The binder covers a mostly helical face of its target, the quinol monooxygenase YgiN from Microbulbifer, along with a neighbouring loop and some strand residues. All structures and binding outcomes described here are computed predictions, not laboratory measurements.

Target sequence: MDGYTVSVVFEANNDQVEEMEEVVKDVYLPSIRESGMREYRWYRSRQNPNTFLLFMTWDSQAAFQAHVNTPHIQKAEADFVSKGILVKPAPESYWQYIKP

Starting binder, a helical minibinder of 79 residues: MSLEELSEETREELERFAEEFFEEFREPFREAKRRGDHEEIERLWREILREANELGLSPEAMQYLRYLLREALWEILKQ

Backbone model:
């Protein structure tokens, strides 16, 4: 089964990189323990130190929606707004596997 | 962006719903933001999401509604 793959690019404000790192730490373990999780990896941009990539794959779109509905993700979303962590809303992209 | 499609009619219904739904939360969010009350912002966001989940929408519709609600939340940060 191909699963449901999502990428999200987070651009942290210059003075908020440490706060962004704390969000990553707070969501990582709870997220990889969720039902329907296939892949959940965070990356730092090699070109822009303030930019983070989240690349994840879930069993289905419904499993992805269950993930975004967890307390740990809801808290992270609130923190982005209340603490001014991001430069702009983090764009989400949705991907379908291509098997050559 | 999903190739799973909501009809234009369904998207418009969700847009109208999101505007009306978020309106009652707008001032409470603004006040919490002005106070720096991070816990209240989290509480309000969870409440909005709880109520949205009670609608029983399809995953596709809920994904779009959630996008609309996140955009509305971001607008408060600008004000």
């Amino acid at each position: 089964m191909d699963g449901y793959t999502v990428s999200v690019v987070f651009e942290a404000n210059n003075d908020q990189v440490e706060e962004m790192e704390e969000v990553v730490k707070d969501v990582y373990l709870p997220s990889i323990r969720e039902s329907g999780m296939r892949e959940y990896r965070w990356y730092r941009s090699r070109q822009n130190p303030n930019t983070f990539l989240l690349f994840m794959t879930w069993d289905s779109q419904a499993a992805f929606q269950a993930h975004v509905n967890t307390p740990h993700i809801q808290k992270a979303e609130a923190d982005f707004v209340s603490k001014g962590i991001l430069v702009k809303p983090a764009p989400e992209s949705y991907w379908q596997y291509i098997k050559p | 962006m999903s190739l799973e499609e909501l009809s234009e009619e369904t998207r418009e219904e969700l847009e109208r719903f999101a505007e009306e739904f978020f309106e009652e939360f707008r001032e409470p969010f603004r006040e919490a933001k002005r106070r720096g009350d991070h816990e209240e912002i989290e509480r309000l966001w969870r409440e909005i999401l709880r109520e949205a989940n009670e609608l029983g929408l399809s995953p596709e519709a809920m994904q779009y509604l959630r996008y609309l609600l996140r955009e509305a939340l971001w607008e408060i940060l600008k004000q």

Swaps are always in the binder, and each variant is compared with the working design, the best one so far.

On the binder's third helix, Pro59 rests against target Gln61, which Glu60 only grazes. Does P59K with E60I help or hurt? It hurts predicted binding badly. No reliable bound arrangement emerges, so contacts cannot explain the loss or assign it to either swap.

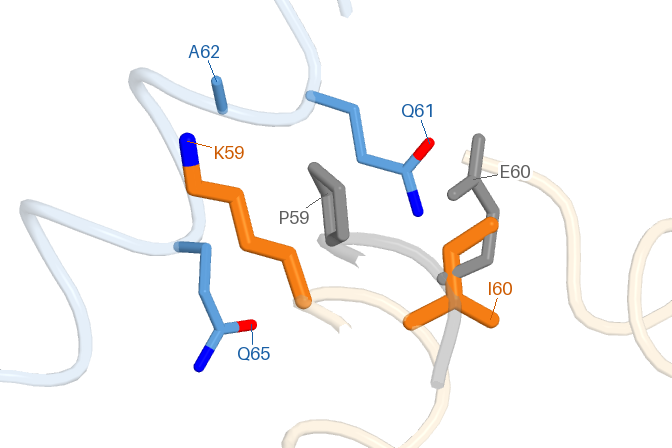
P59K and E60I near target Gln61, Ala62 and Gln65, with old side chains gray, new ones orange and target residues blue. Throughout, dashed lines are the polar contacts of just the one model drawn; a bond that most other predictions lack is treated as absent in the text.

Further along that helix, Arg66 contacts target Val68 and forms a salt bridge with target Glu77, while Arg70 pairs with target Glu77 and Glu92. Is R66E with R70Q an improvement? No, a large regression is predicted, with no dependable placement of the binder. Removing positive charges and adding a negative one probably suits this acidic patch poorly.

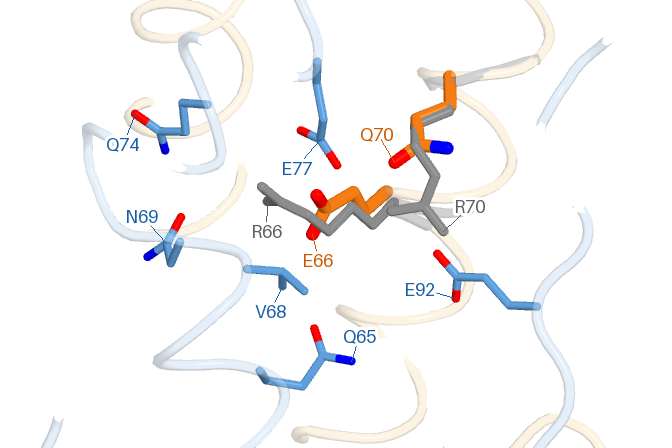
R66E and R70Q overlaid on the earlier pose, with target Val68, Glu77 and Glu92.

What verdict would you give R70N alone, replacing the partner of target Glu77 and Glu92? Unfavourable; modelled binding falls sharply. Asn70 loses both salt bridges and merely brushes target Pro89. New contacts at the binder's N-terminus do not compensate, suggesting that arginine's charge and reach matter here.

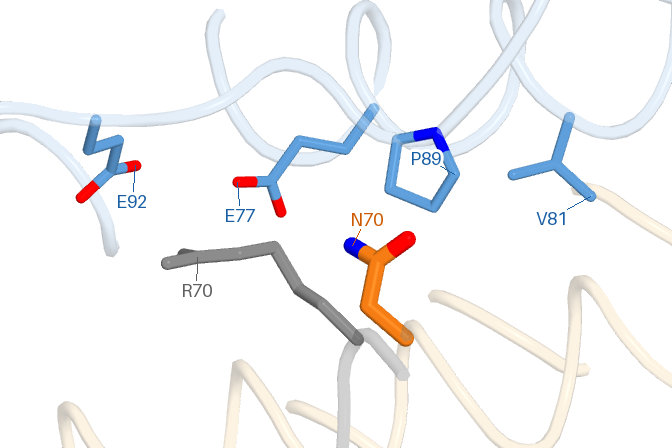
R70N with target Glu77, Val81, Pro89 and Glu92.

Ser2, in the binder's opening loop, skims target Tyr94, and third-helix Leu77 lies against target Val81. Is S2P with L77A expected to increase affinity? Yes, an increase is expected, and both swaps enter the working design. Pro2 and Ala77 touch the same partners as before, leaving the gain unexplained.

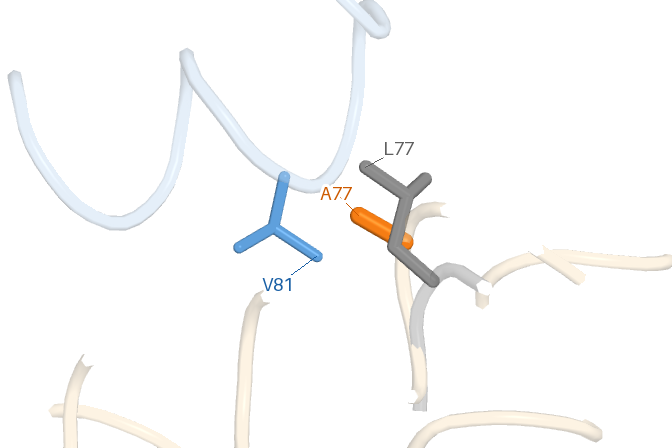
L77A with target Val81.

On the binder's second helix, His38 hydrogen-bonds to target Ser82, and Glu42 meets target Lys75 and Ala78. How does H38F with E42P change affinity? It probably lowers it greatly. Phe38 touches target Ser82 and Lys83 without the hydrogen bond, Pro42 keeps only target Ala78, and binder Arg46 loses target Pro71. Proline may distort the helix, though either swap could contribute.

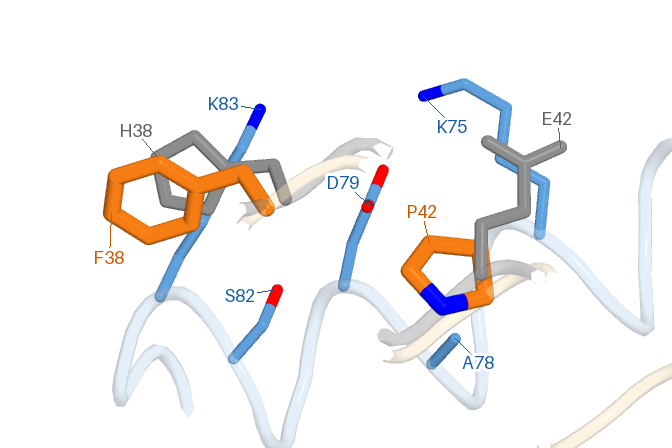
H38F and E42P with target Lys75, Ala78, Ser82 and Lys83.

In the working design, Arg70 engages target Glu92 and the backbone of target Ala90, while Leu73 leans on target Val81. Does R70D with L73P help or hurt? It hurts severely in the prediction, which finds no convincing complex. Aspartate may repel the acidic patch, and proline may break the third helix.

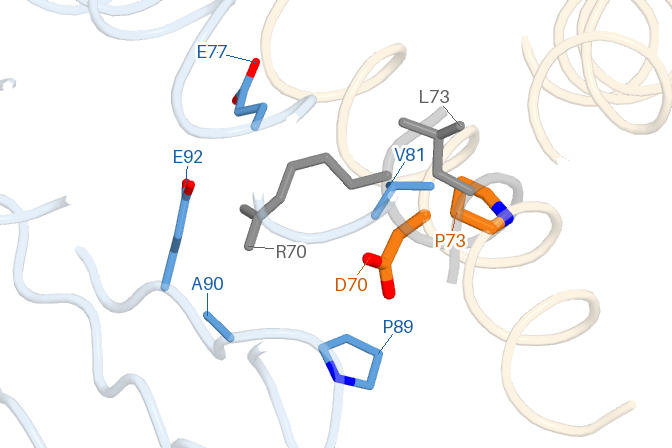
R70D and L73P overlaid on the earlier pose, with target Val81, Ala90 and Glu92.

Binder Gln63, on the third helix, hydrogen-bonds to target Tyr4, Gln61 and Gln65 and nestles against target Phe64 and Tyr94. Does Q63Y represent an improvement? No, a predicted regression. Tyr63 touches and hydrogen-bonds to target Tyr94 but loses the other partners. The rigid ring seems a poor substitute for an amide that bonds in several directions.

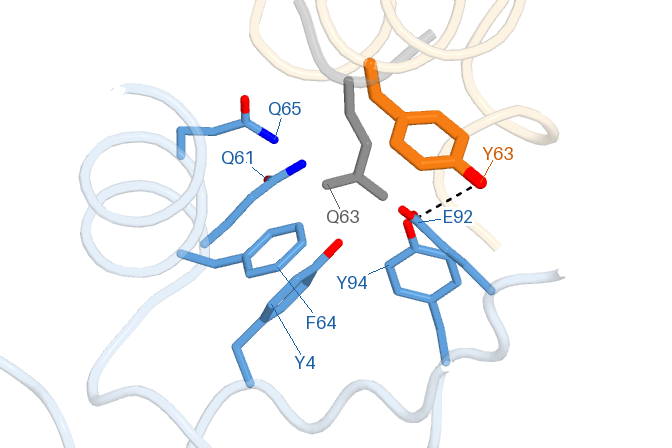
Q63Y with target Tyr4, Gln61, Gln65 and Tyr94.

Binder His38 bonds to target Ser82, while Arg66 lies along target Val68 and pairs with target Glu77. What verdict would you give H38L with R66N? Unfavourable; computed binding drops steeply, and the binder's placement becomes uncertain. Losing the hydrogen bond, the salt bridge or both could be responsible.

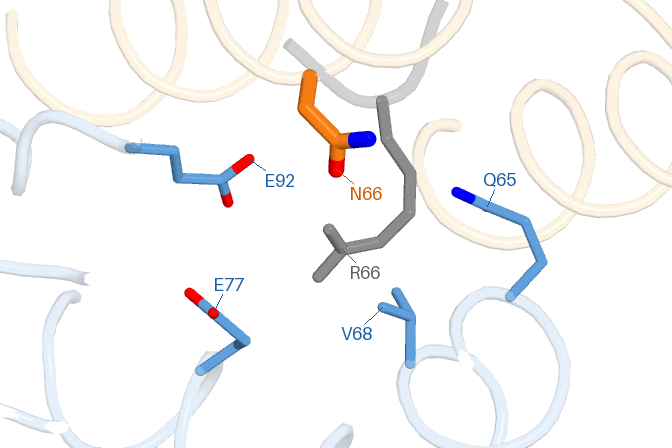
R66N with target Gln65, Val68, Glu77 and Glu92.

Is R66P with L73I expected to increase affinity, given that Arg66 meets target Val68 and Glu77, and Leu73 meets target Val81? No; a large decrease is expected, with no trustworthy bound structure. Proline removes the charge and may bend the helix, but the milder L73I cannot be judged separately.

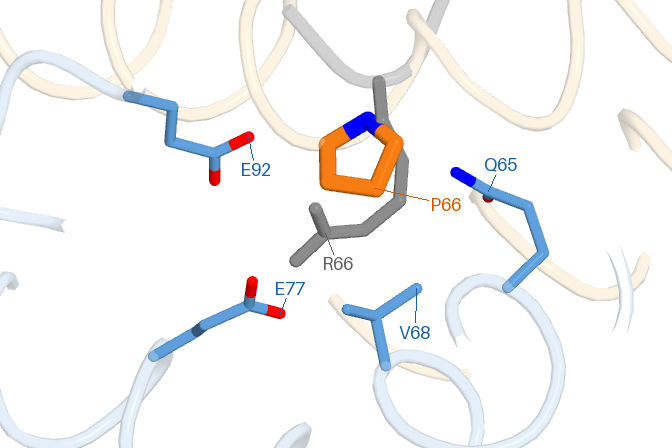
R66P overlaid on the earlier pose, with target Val68, Glu77 and Glu92.

Lys33, on the binder's first helix, hardly reaches target Val81 and Ser82. How does K33F change affinity? It is predicted to raise it greatly, and the swap joins the working design. Phe33 settles against both residues, plausibly extending the nonpolar cover over the valine. Elsewhere, binder Arg66 gains a salt bridge to target Glu92, Trp74 reaches target Phe80, and His38 bonds to the backbone of target Ser82.

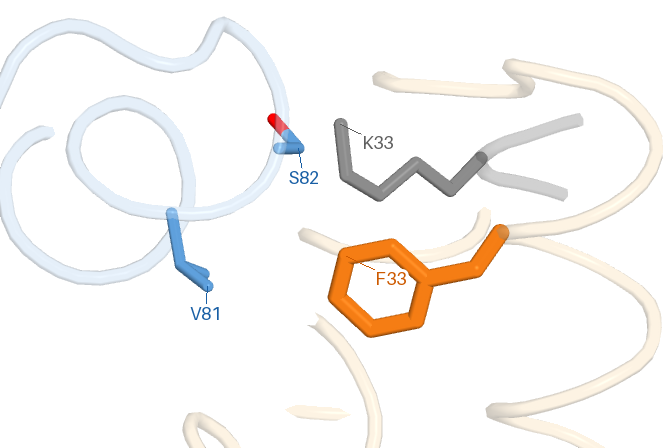
K33F with target Val81 and Ser82.

Binder His38 now contacts target Ser82 and Lys83, and third-helix Trp74 spreads over target Phe80, Val81 and the loop from Leu86 to Pro89. Does H38E with W74F help or hurt? Neither, by prediction, so the working design stands. Glu38 trades a backbone hydrogen bond for a salt bridge with target Lys83, while Phe74 loses target Phe80 and Val87 but holds the rest.

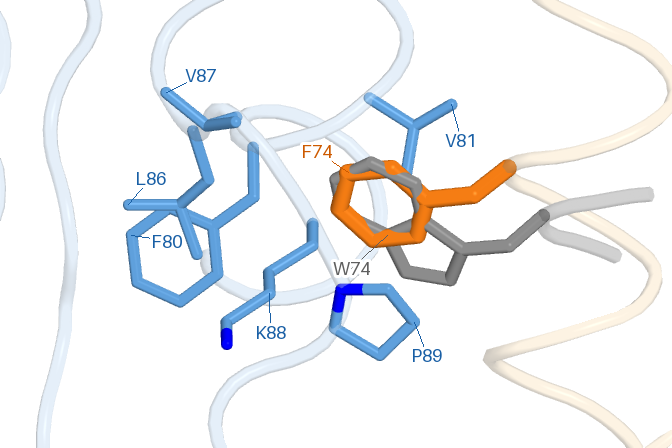
W74F with target Phe80, Val81 and Leu86 through Pro89.

Is F33L an improvement on the binder ring that covers target Val81 and Ser82? No, modelled binding regresses. Leu33 makes only glancing contact with them, suggesting that nonpolar character is insufficient without the ring's size and reach.

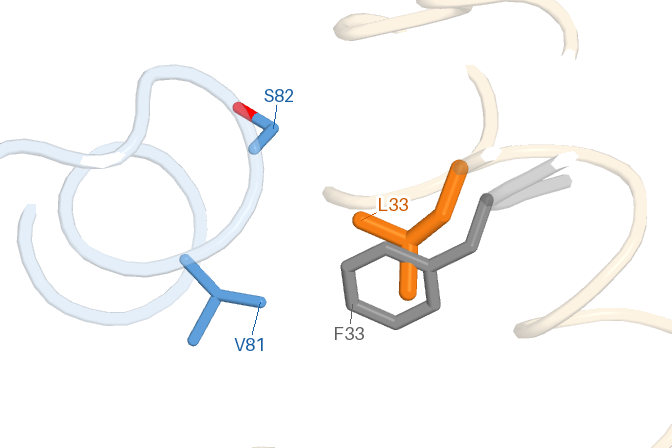
F33L with target Val81 and Ser82.

Binder Phe33 sits on target Val81 and Ser82, and second-helix Asn53 hydrogen-bonds to target Asn69. What verdict would you give F33L with N53D? Unfavourable; predicted binding plunges, leaving no credible docking. The loss exceeds that of F33L alone, so N53D probably adds harm, perhaps by replacing a hydrogen-bond donor with a negative charge.

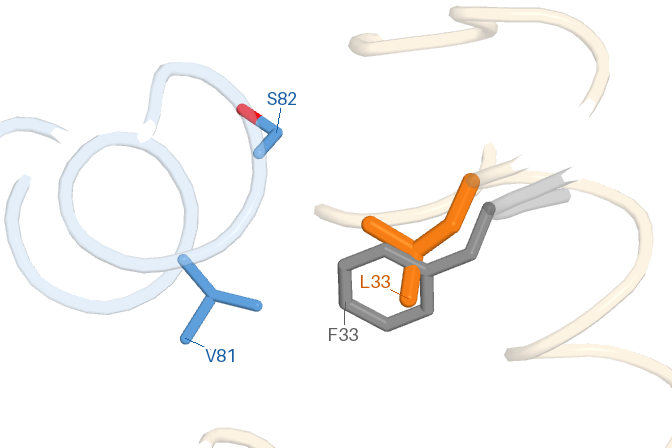
F33L beside target Val81 and Ser82.

On the binder's second helix, Trp45 lies across target Gln74, Glu77 and Ala78, hydrogen-bonding to the glutamate. Binder Trp74 covers target Phe80, Val81 and the loop. Is W45F with W74F expected to increase affinity? No; a large decrease is expected. Phe45 loses the hydrogen bond and target Gln74, Phe74 retains only the loop, and binder Arg70 releases target Ala90. The smaller rings may leave too much of the site unengaged.

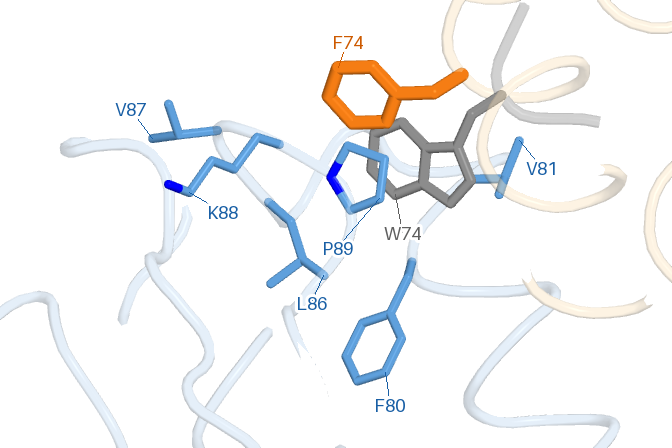
W74F beside target Phe80, Val81 and Leu86 through Pro89.

How does W74F alone change affinity, shrinking the ring over target Phe80, Val81 and the loop? It probably leaves it about unchanged, and is not adopted. Phe74 still meets target Val81, Leu86, Lys88 and Pro89, which appears sufficient. This points to W45F, alone or in combination, as the source of the preceding loss.

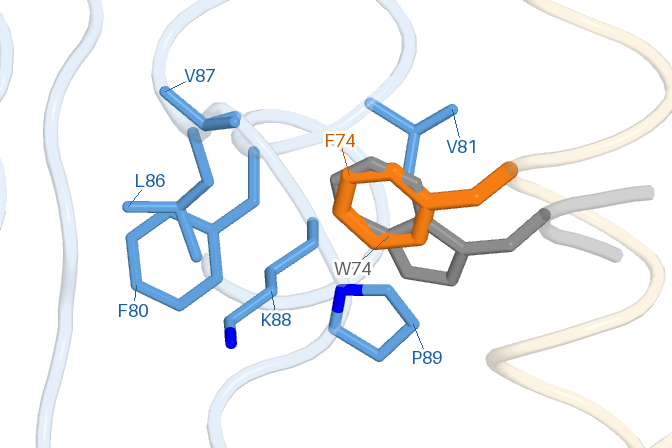
W74F with target Phe80, Val81 and Leu86 through Pro89.

Binder Ile41, on the second helix, touches target Ser82, and Pro59 touches target Gln61 and Ala62. Does I41V with P59L help or hurt? It helps predicted binding, and both swaps enter the working design. Val41 keeps its partner, while Leu59 adds target Gln65. That wider contact may explain the gain, although neither swap is tested alone.

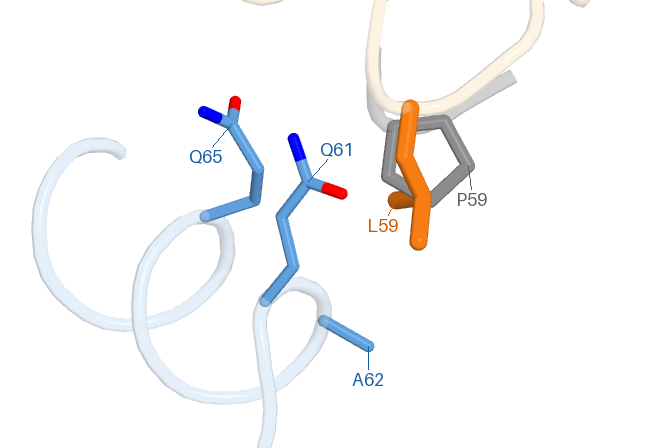
P59L with target Gln61, Ala62 and Gln65.

Leu49, on the binder's second helix, rests on target Gln74. Does L49M represent an improvement? No; computed binding is about the same, and leucine stays. Met49 only skims target Asn69 and Gln74, and binder Trp45 packs less against target Glu77, so a looser fit here seems tolerable.

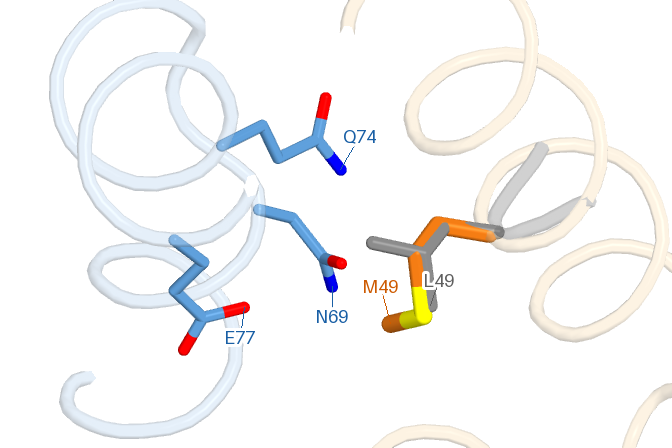
L49M with target Asn69, Gln74 and Glu77.

Binder Glu42 contacts target Lys75 and Ala78 but lies near the like charge of target Asp79. What verdict would you give E42A? Neutral; predicted binding is flat, and the swap is not kept. Ala42 just grazes target Ala78, so lost packing may offset relief from repulsion.

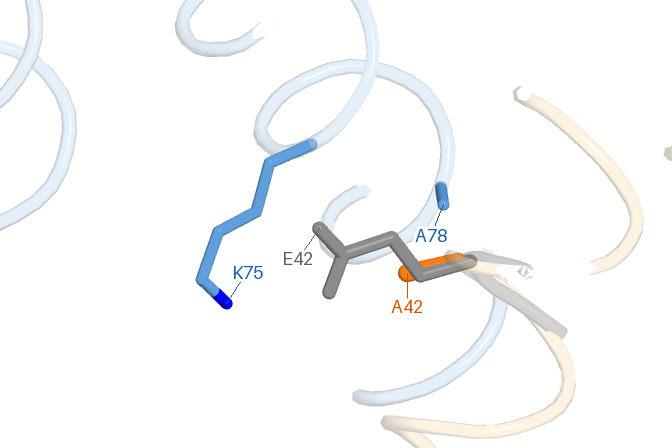
E42A with target Lys75 and Ala78.

Binder Gln63 now hydrogen-bonds to target Tyr4, Gln61, Gln65 and Tyr94. Is Q63V expected to increase affinity? No; a decrease is expected. Val63 makes none of these bonds and scarcely reaches the target. As with tyrosine, losing the polar network is the likely cost.

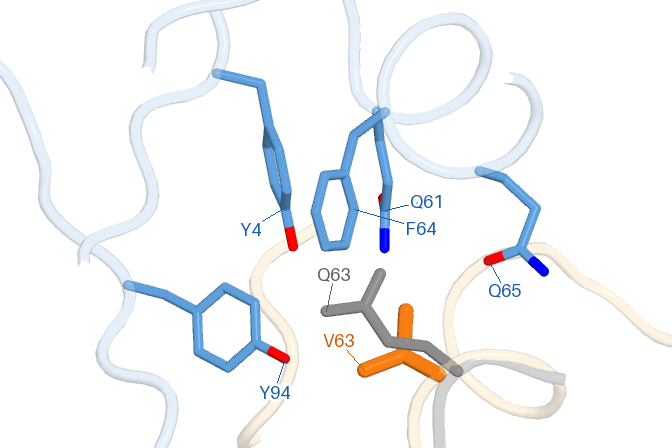
Q63V with target Tyr4, Gln61, Gln65 and Tyr94.

The best design overall carries S2P, K33F, I41V, P59L and L77A. Its interface is confidently modelled, and it is predicted to bind far better than the starting binder.

Final sequence: MPLEELSEETREELERFAEEFFEEFREPFREAFRRGDHEEVERLWREILREANELGLSLEAMQYLRYLLREALWEIAKQ

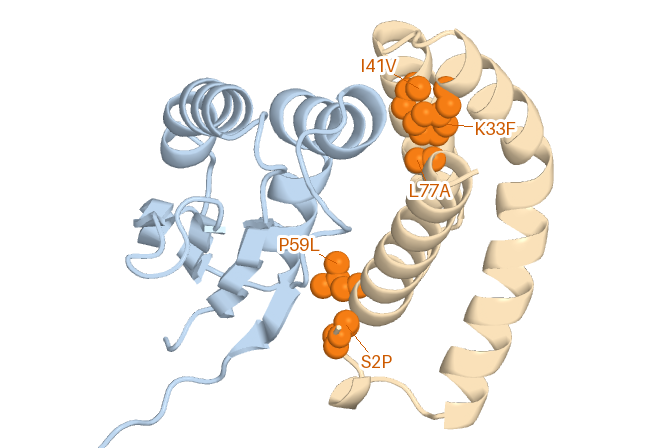
The final complex, with the target pale blue, the binder pale orange and side chains that differ from the start as orange spheres.

Against this target, the predictions favour long, positive side chains at binder positions 66 and 70, facing target Glu77 and Glu92, with the clearest evidence for Arg70. They favour glutamine at 63 for its hydrogen bonds, and phenylalanine over lysine or leucine at 33 to cover target Val81 and Ser82. Paired swaps also suggest keeping Trp45 and Asn53, which hydrogen-bond to target Glu77 and Asn69 respectively.

Binder position 74 accepts either tryptophan or phenylalanine against the target loop, and positions 38, 42 and 49 show some latitude. Pro2 with Ala77, and Val41 with Leu59, are supported only as pairs. The predictions argue against removing the two arginines, putting acids opposite the acidic patch, or combining Lys59 with Ile60. They also caution against proline within the contacting helices, although each such swap comes with a second change.